Substitutions in an antibody Fv designed against a Spo0A domain protein

The target was a sporulation initiation factor Spo0A C-terminal domain-containing protein from Lachnospiraceae: MREKNIYEKIAEKYNTTPEEVRREMQIAIDTGFDNPDPAVQEEWKKMTLKGERPTPEEVINYAVKKTKRKIKI

The starting binder was this antibody Fv: VH: QVQLVESGGGVVQPGRSLRLSCAASGFIFMVSNMHWVRQAPGKGLEWVAVILAAIDLTYSVDSVKGRFTISRDNSKNTLFLQMNSLRAEDTAVYYCAKDTSQGGRSNAFDVWGQGTTVTVSS VL: QSVLTQPPSVSAAPGQKVTISCSGSSSNIGRYSVSWYQQLPGTAPKLLIYDNNQRPSGIPDRFSGSKSGTSTTLGITGLQTGDEADYYCGTIDSKLWSLVFGGGTKLTVL

Predicted structure:
Amino acid sequence: MREKNIYEKIAEKYNTTPEEVRREMQIAIDTGFDNPDPAVQEEWKKMTLKGERPTPEEVINYAVKKTKRKIKI
Amino acid sequence: QVQLVESGGGVVQPGRSLRLSCAASGFIFMVSNMHWVRQAPGKGLEWVAVILAAIDLTYSVDSVKGRFTISRDNSKNTLFLQMNSLRAEDTAVYYCAKDTSQGGRSNAFDVWGQGTTVTVSS
Amino acid sequence: QSVLTQPPSVSAAPGQKVTISCSGSSSNIGRYSVSWYQQLPGTAPKLLIYDNNQRPSGIPDRFSGSKSGTSTTLGITGLQTGDEADYYCGTIDSKLWSLVFGGGTKLTVL
């Protein structure tokens, strides 16, 4: 059996689907990205984004790089 | 069933500290933005602080900056508010609240706890 | 005093309609989504309206929200005695760098 990705691990912990985890993650990202606080906006600027808004994958990659380890579930 | 339950309130003297807890169940706590909102006796609602799930950053209302710290433990599905240097004007019912998981870019609180009371008096 | 202004109280008879206004500015209502909350006596607030005019599951359609410019309005039709509560508007304010609530409106059903 292949190793579960982060969405699958979270989905198992919370008895839901990986798709629902990703959807809720994007909603929380979007709400936080629109936060007008300058310190919050400076943290978002540290990420490498392909588009104008962060994706769950980009946030996960940033979190992993920042901690230099796997995200703890 | 989605639920938030606050605890840790009490009566304390000015200058003292309290730590509030909020136990969460029934939703994906670790990906949710979580807030504290307070209500002084006979007064309206006042937003206090938020912890953002995505970048693990916090922000608070100016009147509590440097005194209050919002934090979370995702392994326990628990939100915290550490309140230091308490003042009489911090007397309130403290609610934890979940930012909505409804679509769009809404900033609304769709789940609230019942609150825990903090009284700061001499 | 809040940057979002609500009337302190409103009243109407059972079965009638009431509106509750919330006035702000271009730094808040004019820029960000508005939410509305009901607080029954002795209870926690409950979300009635999000994203200006959307109802969460379980909120009957006699509750409605609208937004125009820098103002927002909660409408309640078919008033019931159980609607007697405090009502709050809420949004983000970009000058305060925070979420803000209106001062609240006490609805009395006579």

The site was largely helical. In the starting model, CDR-H1 lay against target I10, Y14 and the stretch from E20 to A28, while CDR-H2 met G32, V40, E43 and W44. CDR-H3 reached the charged residues R23, E24, D30, D34 and R53, and CDR-L3 covered P36 to P38.

Binder residues carry H: for the heavy chain or L: for the light chain, and target residues have no prefix. Numbering is sequential along each chain and follows no antibody scheme. All structures and effects on binding described here were predicted by computer, and none was measured at the bench.

1. The substitution H:I55L changed a CDR-H2 isoleucine that rested against target E43 and W44. The variant ranked better than the start and became the best design so far. The leucine met M47, Y62 and A63 instead, and H:M30 gained I73, although some other contacts lapsed. Moving the branch point away from the backbone probably let the side chain reach a more hydrophobic patch.

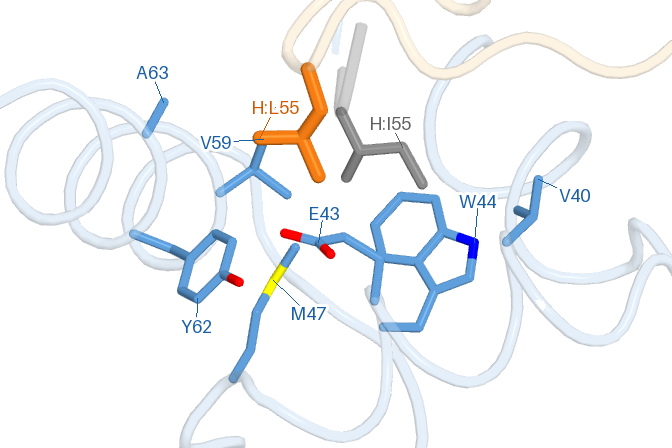
H:I55L is shown with the old side chain in gray, the new one in orange, and target residues including E43, W44, M47, Y62 and A63 in blue. Throughout, dashed lines are the polar contacts of just the one model drawn; a bond that most other predictions lack is treated as absent in the text.

2. In CDR-H3, H:G103E put an acid in place of a glycine that only grazed target I27. This was predicted to impair binding and was dropped. The glutamate made equally little contact, leaving no clear explanation, though negative charge may be unwelcome near a helix bearing E24 and D30.

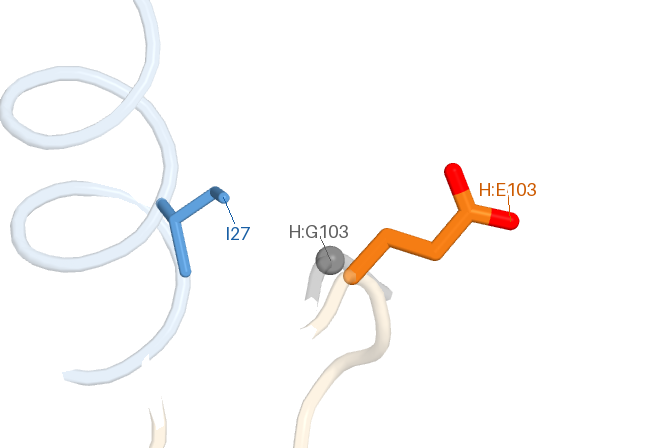
H:G103E is shown beside target I27.

3. H:F29I exchanged a CDR-H1 phenylalanine, in marginal contact with target Y14, for a branched aliphatic residue. The design ranked far worse. The model could not place the binder reliably, so no new contacts could be read. Since the ring had hardly met the target, its likely role was to support the loop.

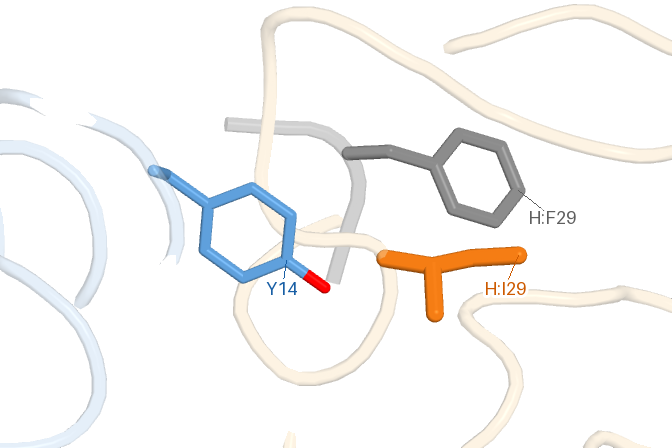
H:F29I is shown with target Y14.

4. H:S101E replaced a CDR-H3 serine that lay against target E24 and made a backbone hydrogen bond to R23. Predicted binding was severely impaired, and no dependable arrangement of the complex emerged. A longer, negatively charged side chain may have both crowded and repelled E24.

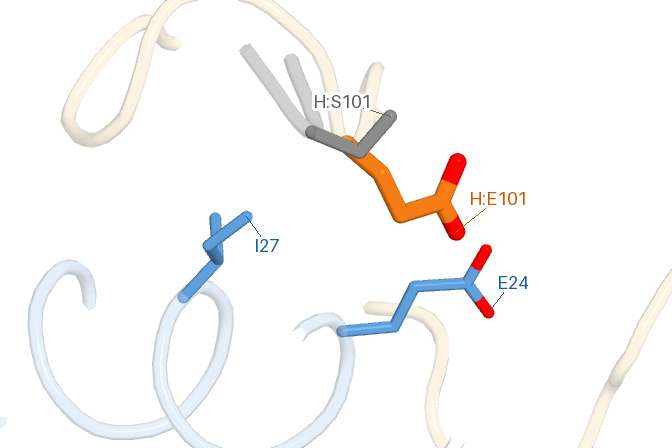
H:S101E appears with target E24 and I27.

5. H:M30L altered the CDR-H1 methionine that touched target I10, Y14 and I73. It ranked worse than the best design so far. Leucine retained only I10, and framework residue H:N74 lost its backbone hydrogen bond to K13. The branched bulk of leucine may have fitted awkwardly where a slender methionine could adapt.

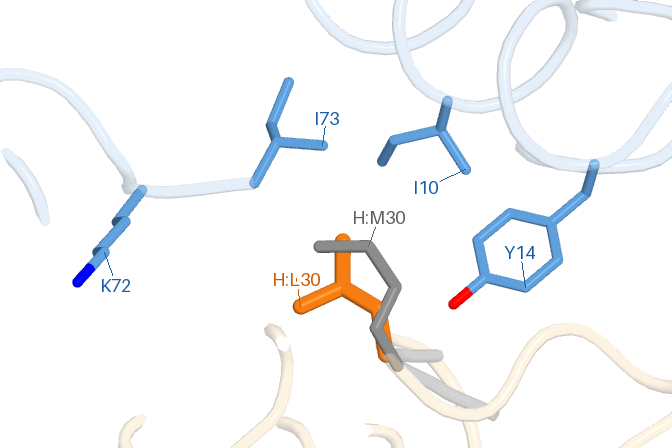
H:M30L is shown among target I10, Y14, K72 and I73.

6. H:A54L enlarged a CDR-H2 alanine that just reached target V59. The substitution was predicted to improve binding and was carried forward with H:I55L. The new leucine settled against M25, I29 and V59, and neighboring H:L55 picked up W44, though the bond from H:N74 to K13 was lost. Leucine probably filled a hydrophobic hollow that alanine had left mostly empty.

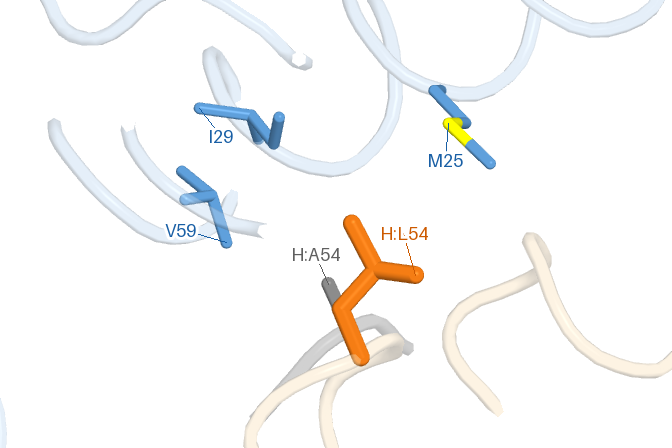
H:A54L is shown with target M25, I29 and V59.

7. H:N33V removed a CDR-H1 amide that sat against target A28 and hydrogen-bonded to its backbone. The result ranked worse. Valine touched A28 and T31 but could not form that bond, and H:S101 lost contact with E24. Nonpolar contact apparently did not make up for a well-placed polar interaction, even with gains elsewhere.

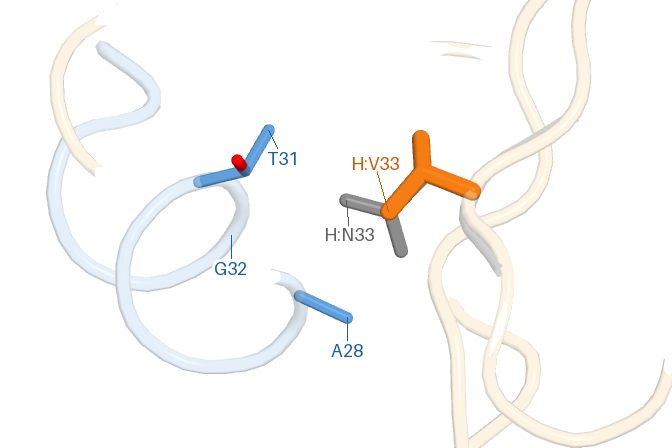
H:N33V appears beside target A28, T31 and G32.

8. H:F29L put leucine in place of the CDR-H1 phenylalanine at the edge of target Y14. A large impairment of binding was predicted. Leucine held no consistent target contact, and its neighbors shifted: H:I28 traded V21 and E24 for I10, while H:M30 traded I10 for I71. This suggested that the ring helped position the surrounding loop.

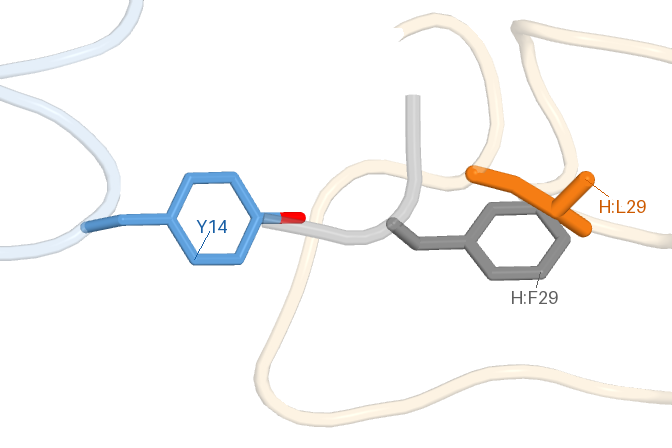
H:F29L is shown with target Y14.

9. This trial combined H:D99Q in CDR-H3 with L:W97S in CDR-L3. The aspartate had scarcely met target T31, whereas the tryptophan had covered P36, D37 and P38. Together they ranked better, and both entered the best design so far. H:Q99 and H:N33 each formed a hydrogen bond to T31, while L:S97 only skimmed the tryptophan's former partners. The new bonds may have helped, but neither substitution was tried alone, so the credit could not be assigned.

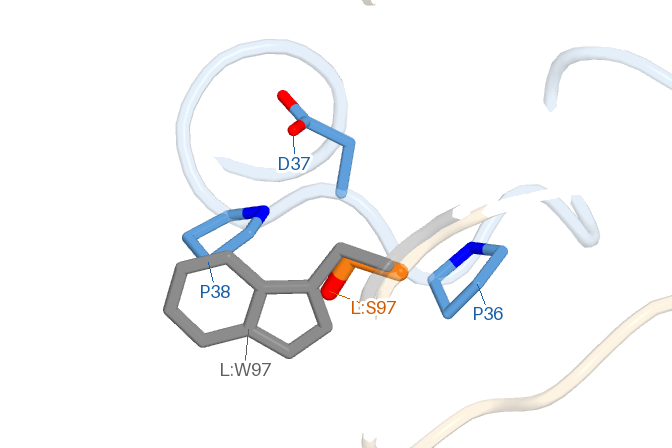
L:W97S is shown with target P36, D37 and P38.

10. H:F29Y added a hydroxyl to the CDR-H1 ring that brushed target Y14. The ranking was essentially unchanged, so phenylalanine stayed. Tyrosine made fuller contact with Y14, and H:M30 gained a backbone hydrogen bond to the same residue. Preserving the aromatic ring probably preserved the loop's shape, while the extra contacts brought no evident benefit.

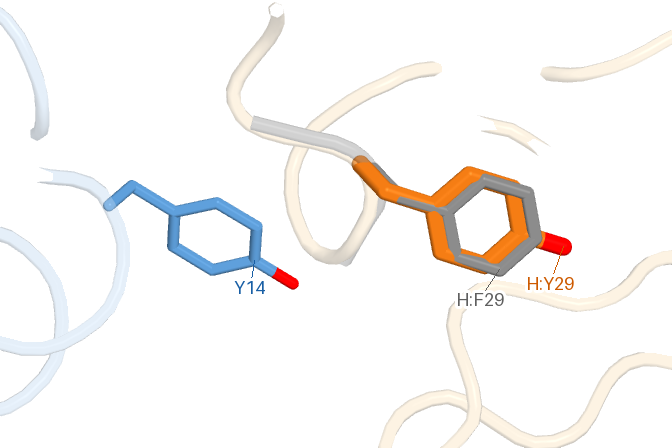
H:F29Y appears next to target Y14.

11. H:N107L swapped a CDR-H3 asparagine, in faint contact with target T31, for a hydrophobic residue of similar size. Predicted binding stayed about the same, and the substitution was not kept. Leucine found no lasting partner on the target, consistent with a position that contributed little to the interface.

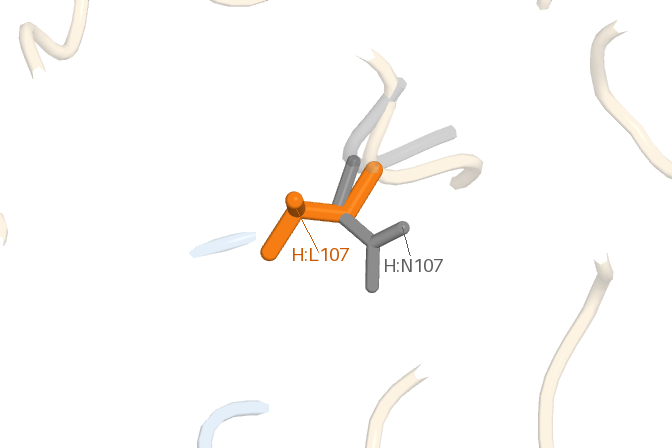
H:N107L is shown with no target residue near enough to draw.

12. H:M30S shortened the CDR-H1 side chain that lay against target I10, Y14 and I73. This variant ranked about level with the best design so far, which was retained. Serine only grazed those residues, while H:V31 gained contact with E24. Methionine's contacts therefore seemed dispensable, and the earlier leucine penalty more likely reflected shape than lost contact.

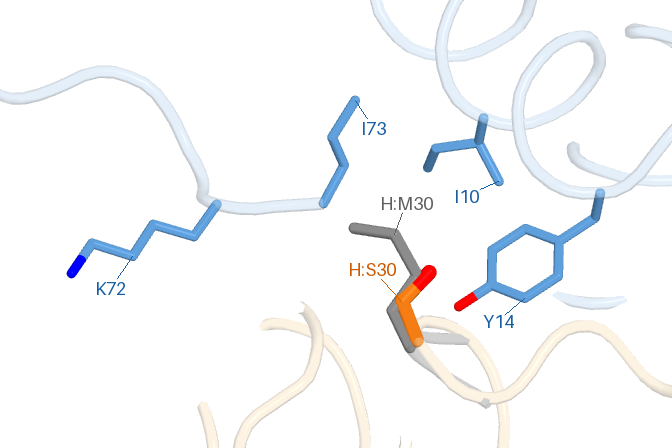
H:M30S is shown among target I10, Y14, K72 and I73.

13. H:G103M placed a long, neutral side chain at the CDR-H3 glycine bordering target I27. It made no appreciable difference to predicted binding, and glycine remained. Methionine reached R23 without apparent gain. The position seemingly had room for a side chain, making charge the more plausible problem with glutamate.

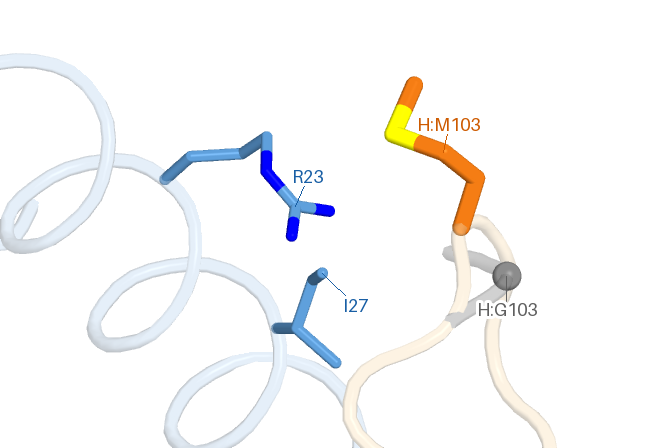
H:G103M appears with target R23 and I27.

14. H:F29H introduced a smaller, more polar ring where the CDR-H1 phenylalanine lightly touched target Y14. The design ranked worse. Histidine's own contact was similarly faint, but H:I28 lost E24, and H:M30 lost Y14 and I73. Taken together, the variants here suggested that the loop needed the large, flat ring shared by phenylalanine and tyrosine.

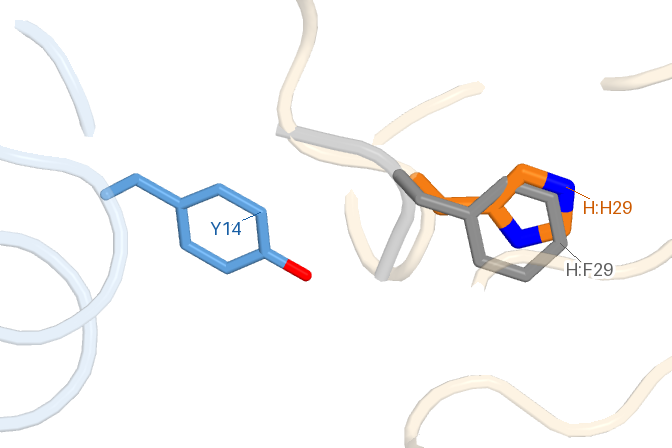
H:F29H is shown beside target Y14.

15. H:I28W enlarged the CDR-H1 isoleucine nestled against target Y14, V21 and E24. The substitution was predicted to impair binding. Tryptophan kept Y14 and E24 and reached T16 and E20, but gave up V21. Despite gains that included a salt bridge from H:K65 to D37, the hydrogen bonds from H:N77 to Y14 and from H:S101 to R23 disappeared. The bulky ring may have tilted the binder on the site.

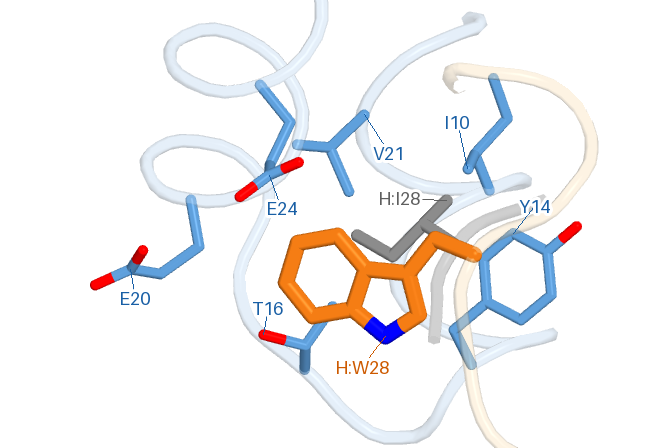
H:I28W is shown with target I10, Y14, T16, E20, V21 and E24.

16. H:F27M and H:V31D were made together in CDR-H1, where the phenylalanine hardly met target Y14 and the valine rested on M25. The pair ranked far worse. Methionine remained peripheral, while aspartate kept the M25 contact but brought negative charge close to E24. H:I28 and H:M30 also lost partners. Repulsion was a plausible cause, although removal of the aromatic ring could have contributed as well.

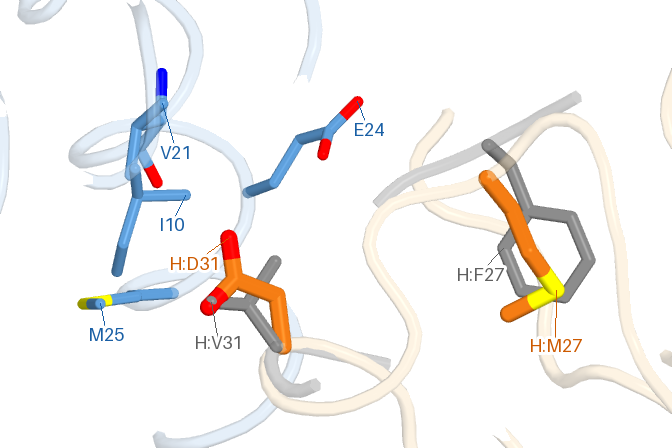
H:V31D and H:F27M appear with target I10, V21, E24 and M25.

17. L:Y32F removed the hydroxyl from a CDR-L1 tyrosine on the fringe of target D34 and P36. The ranking held roughly steady, and tyrosine was kept. Phenylalanine made the same slight contacts, suggesting that the hydroxyl mattered little.

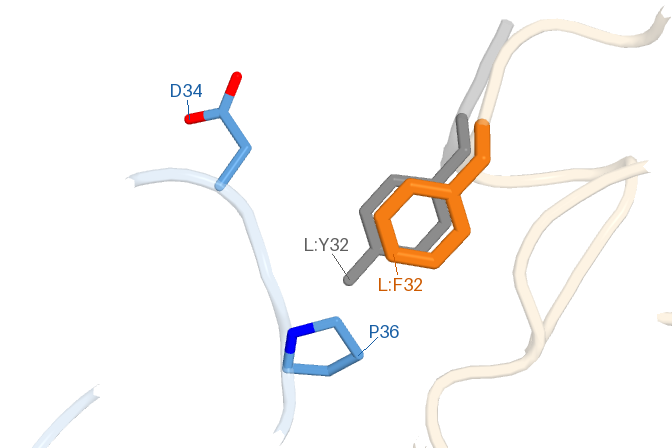
L:Y32F is shown beside target D34 and P36.

18. H:L52F put an aromatic ring in place of the CDR-H2 leucine lying over target G32. Binding was predicted to be much the same, so leucine stayed. Phenylalanine kept G32 and extended to N35 and V40, but H:L57 lost its own contact with V40. The gain and loss may have offset each other.

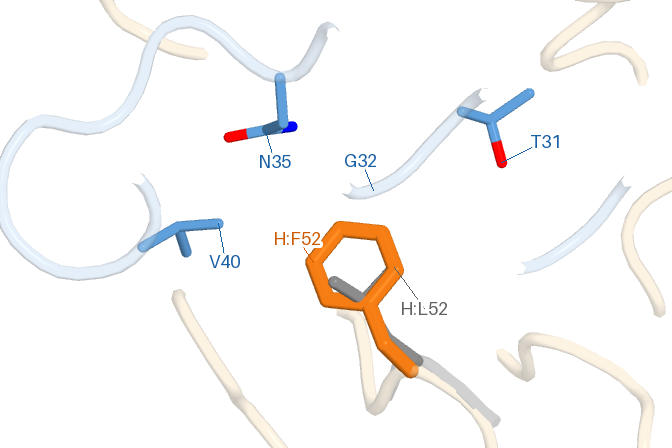
H:L52F is shown with target T31, G32, N35 and V40.

The best design overall carried H:A54L, H:I55L, H:D99Q and L:W97S. It ranked far better than the start, and its interface was predicted with confidence. Its sequence was: VH: QVQLVESGGGVVQPGRSLRLSCAASGFIFMVSNMHWVRQAPGKGLEWVAVILALLDLTYSVDSVKGRFTISRDNSKNTLFLQMNSLRAEDTAVYYCAKQTSQGGRSNAFDVWGQGTTVTVSS VL: QSVLTQPPSVSAAPGQKVTISCSGSSSNIGRYSVSWYQQLPGTAPKLLIYDNNQRPSGIPDRFSGSKSGTSTTLGITGLQTGDEADYYCGTIDSKLSSLVFGGGTKLTVL

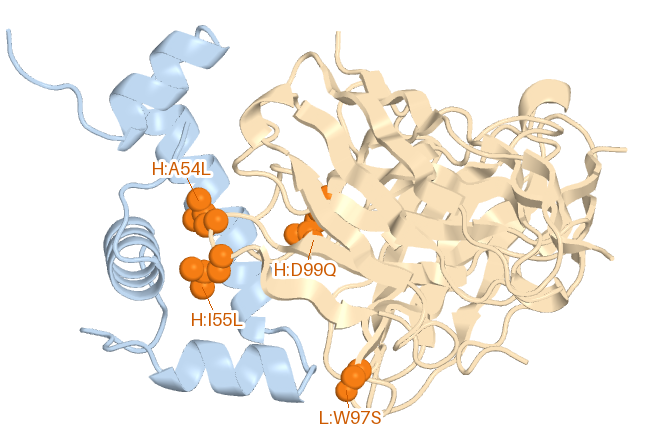
The whole final complex is shown with the target in pale blue, the binder in pale orange and the side chains that differ from the start as orange spheres.

For this target, the predictions favored an interface carried mainly by the heavy chain. In CDR-H2 they favored leucines on the hydrophobic helical surface, with H:L54 against M25, I29 and V59, and H:L55 against V59, Y62 and A63. Around target A28 and T31 they favored hydrogen-bonding amides at H:N33 and H:Q99, although the latter was assessed only alongside L:W97S. In CDR-H1, the compact hydrophobic residues H:I28 and H:V31 covered Y14, V21, E24 and M25, probably supported by phenylalanine or tyrosine at heavy position 29. Small, neutral H:S101 suited the space beside R23 and E24. H:L57, H:Y59, H:N77, H:R105 and L:I92 also met the target but were never varied.

The predictions disfavored new acids near the helix bearing E24, aliphatic residues or histidine in place of H:F29, tryptophan at H:I28, leucine at H:M30 and valine at H:N33. Extra contact alone was often neutral. Added bulk was favored where it appeared to fill a hydrophobic hollow while leaving the neighboring loops in place.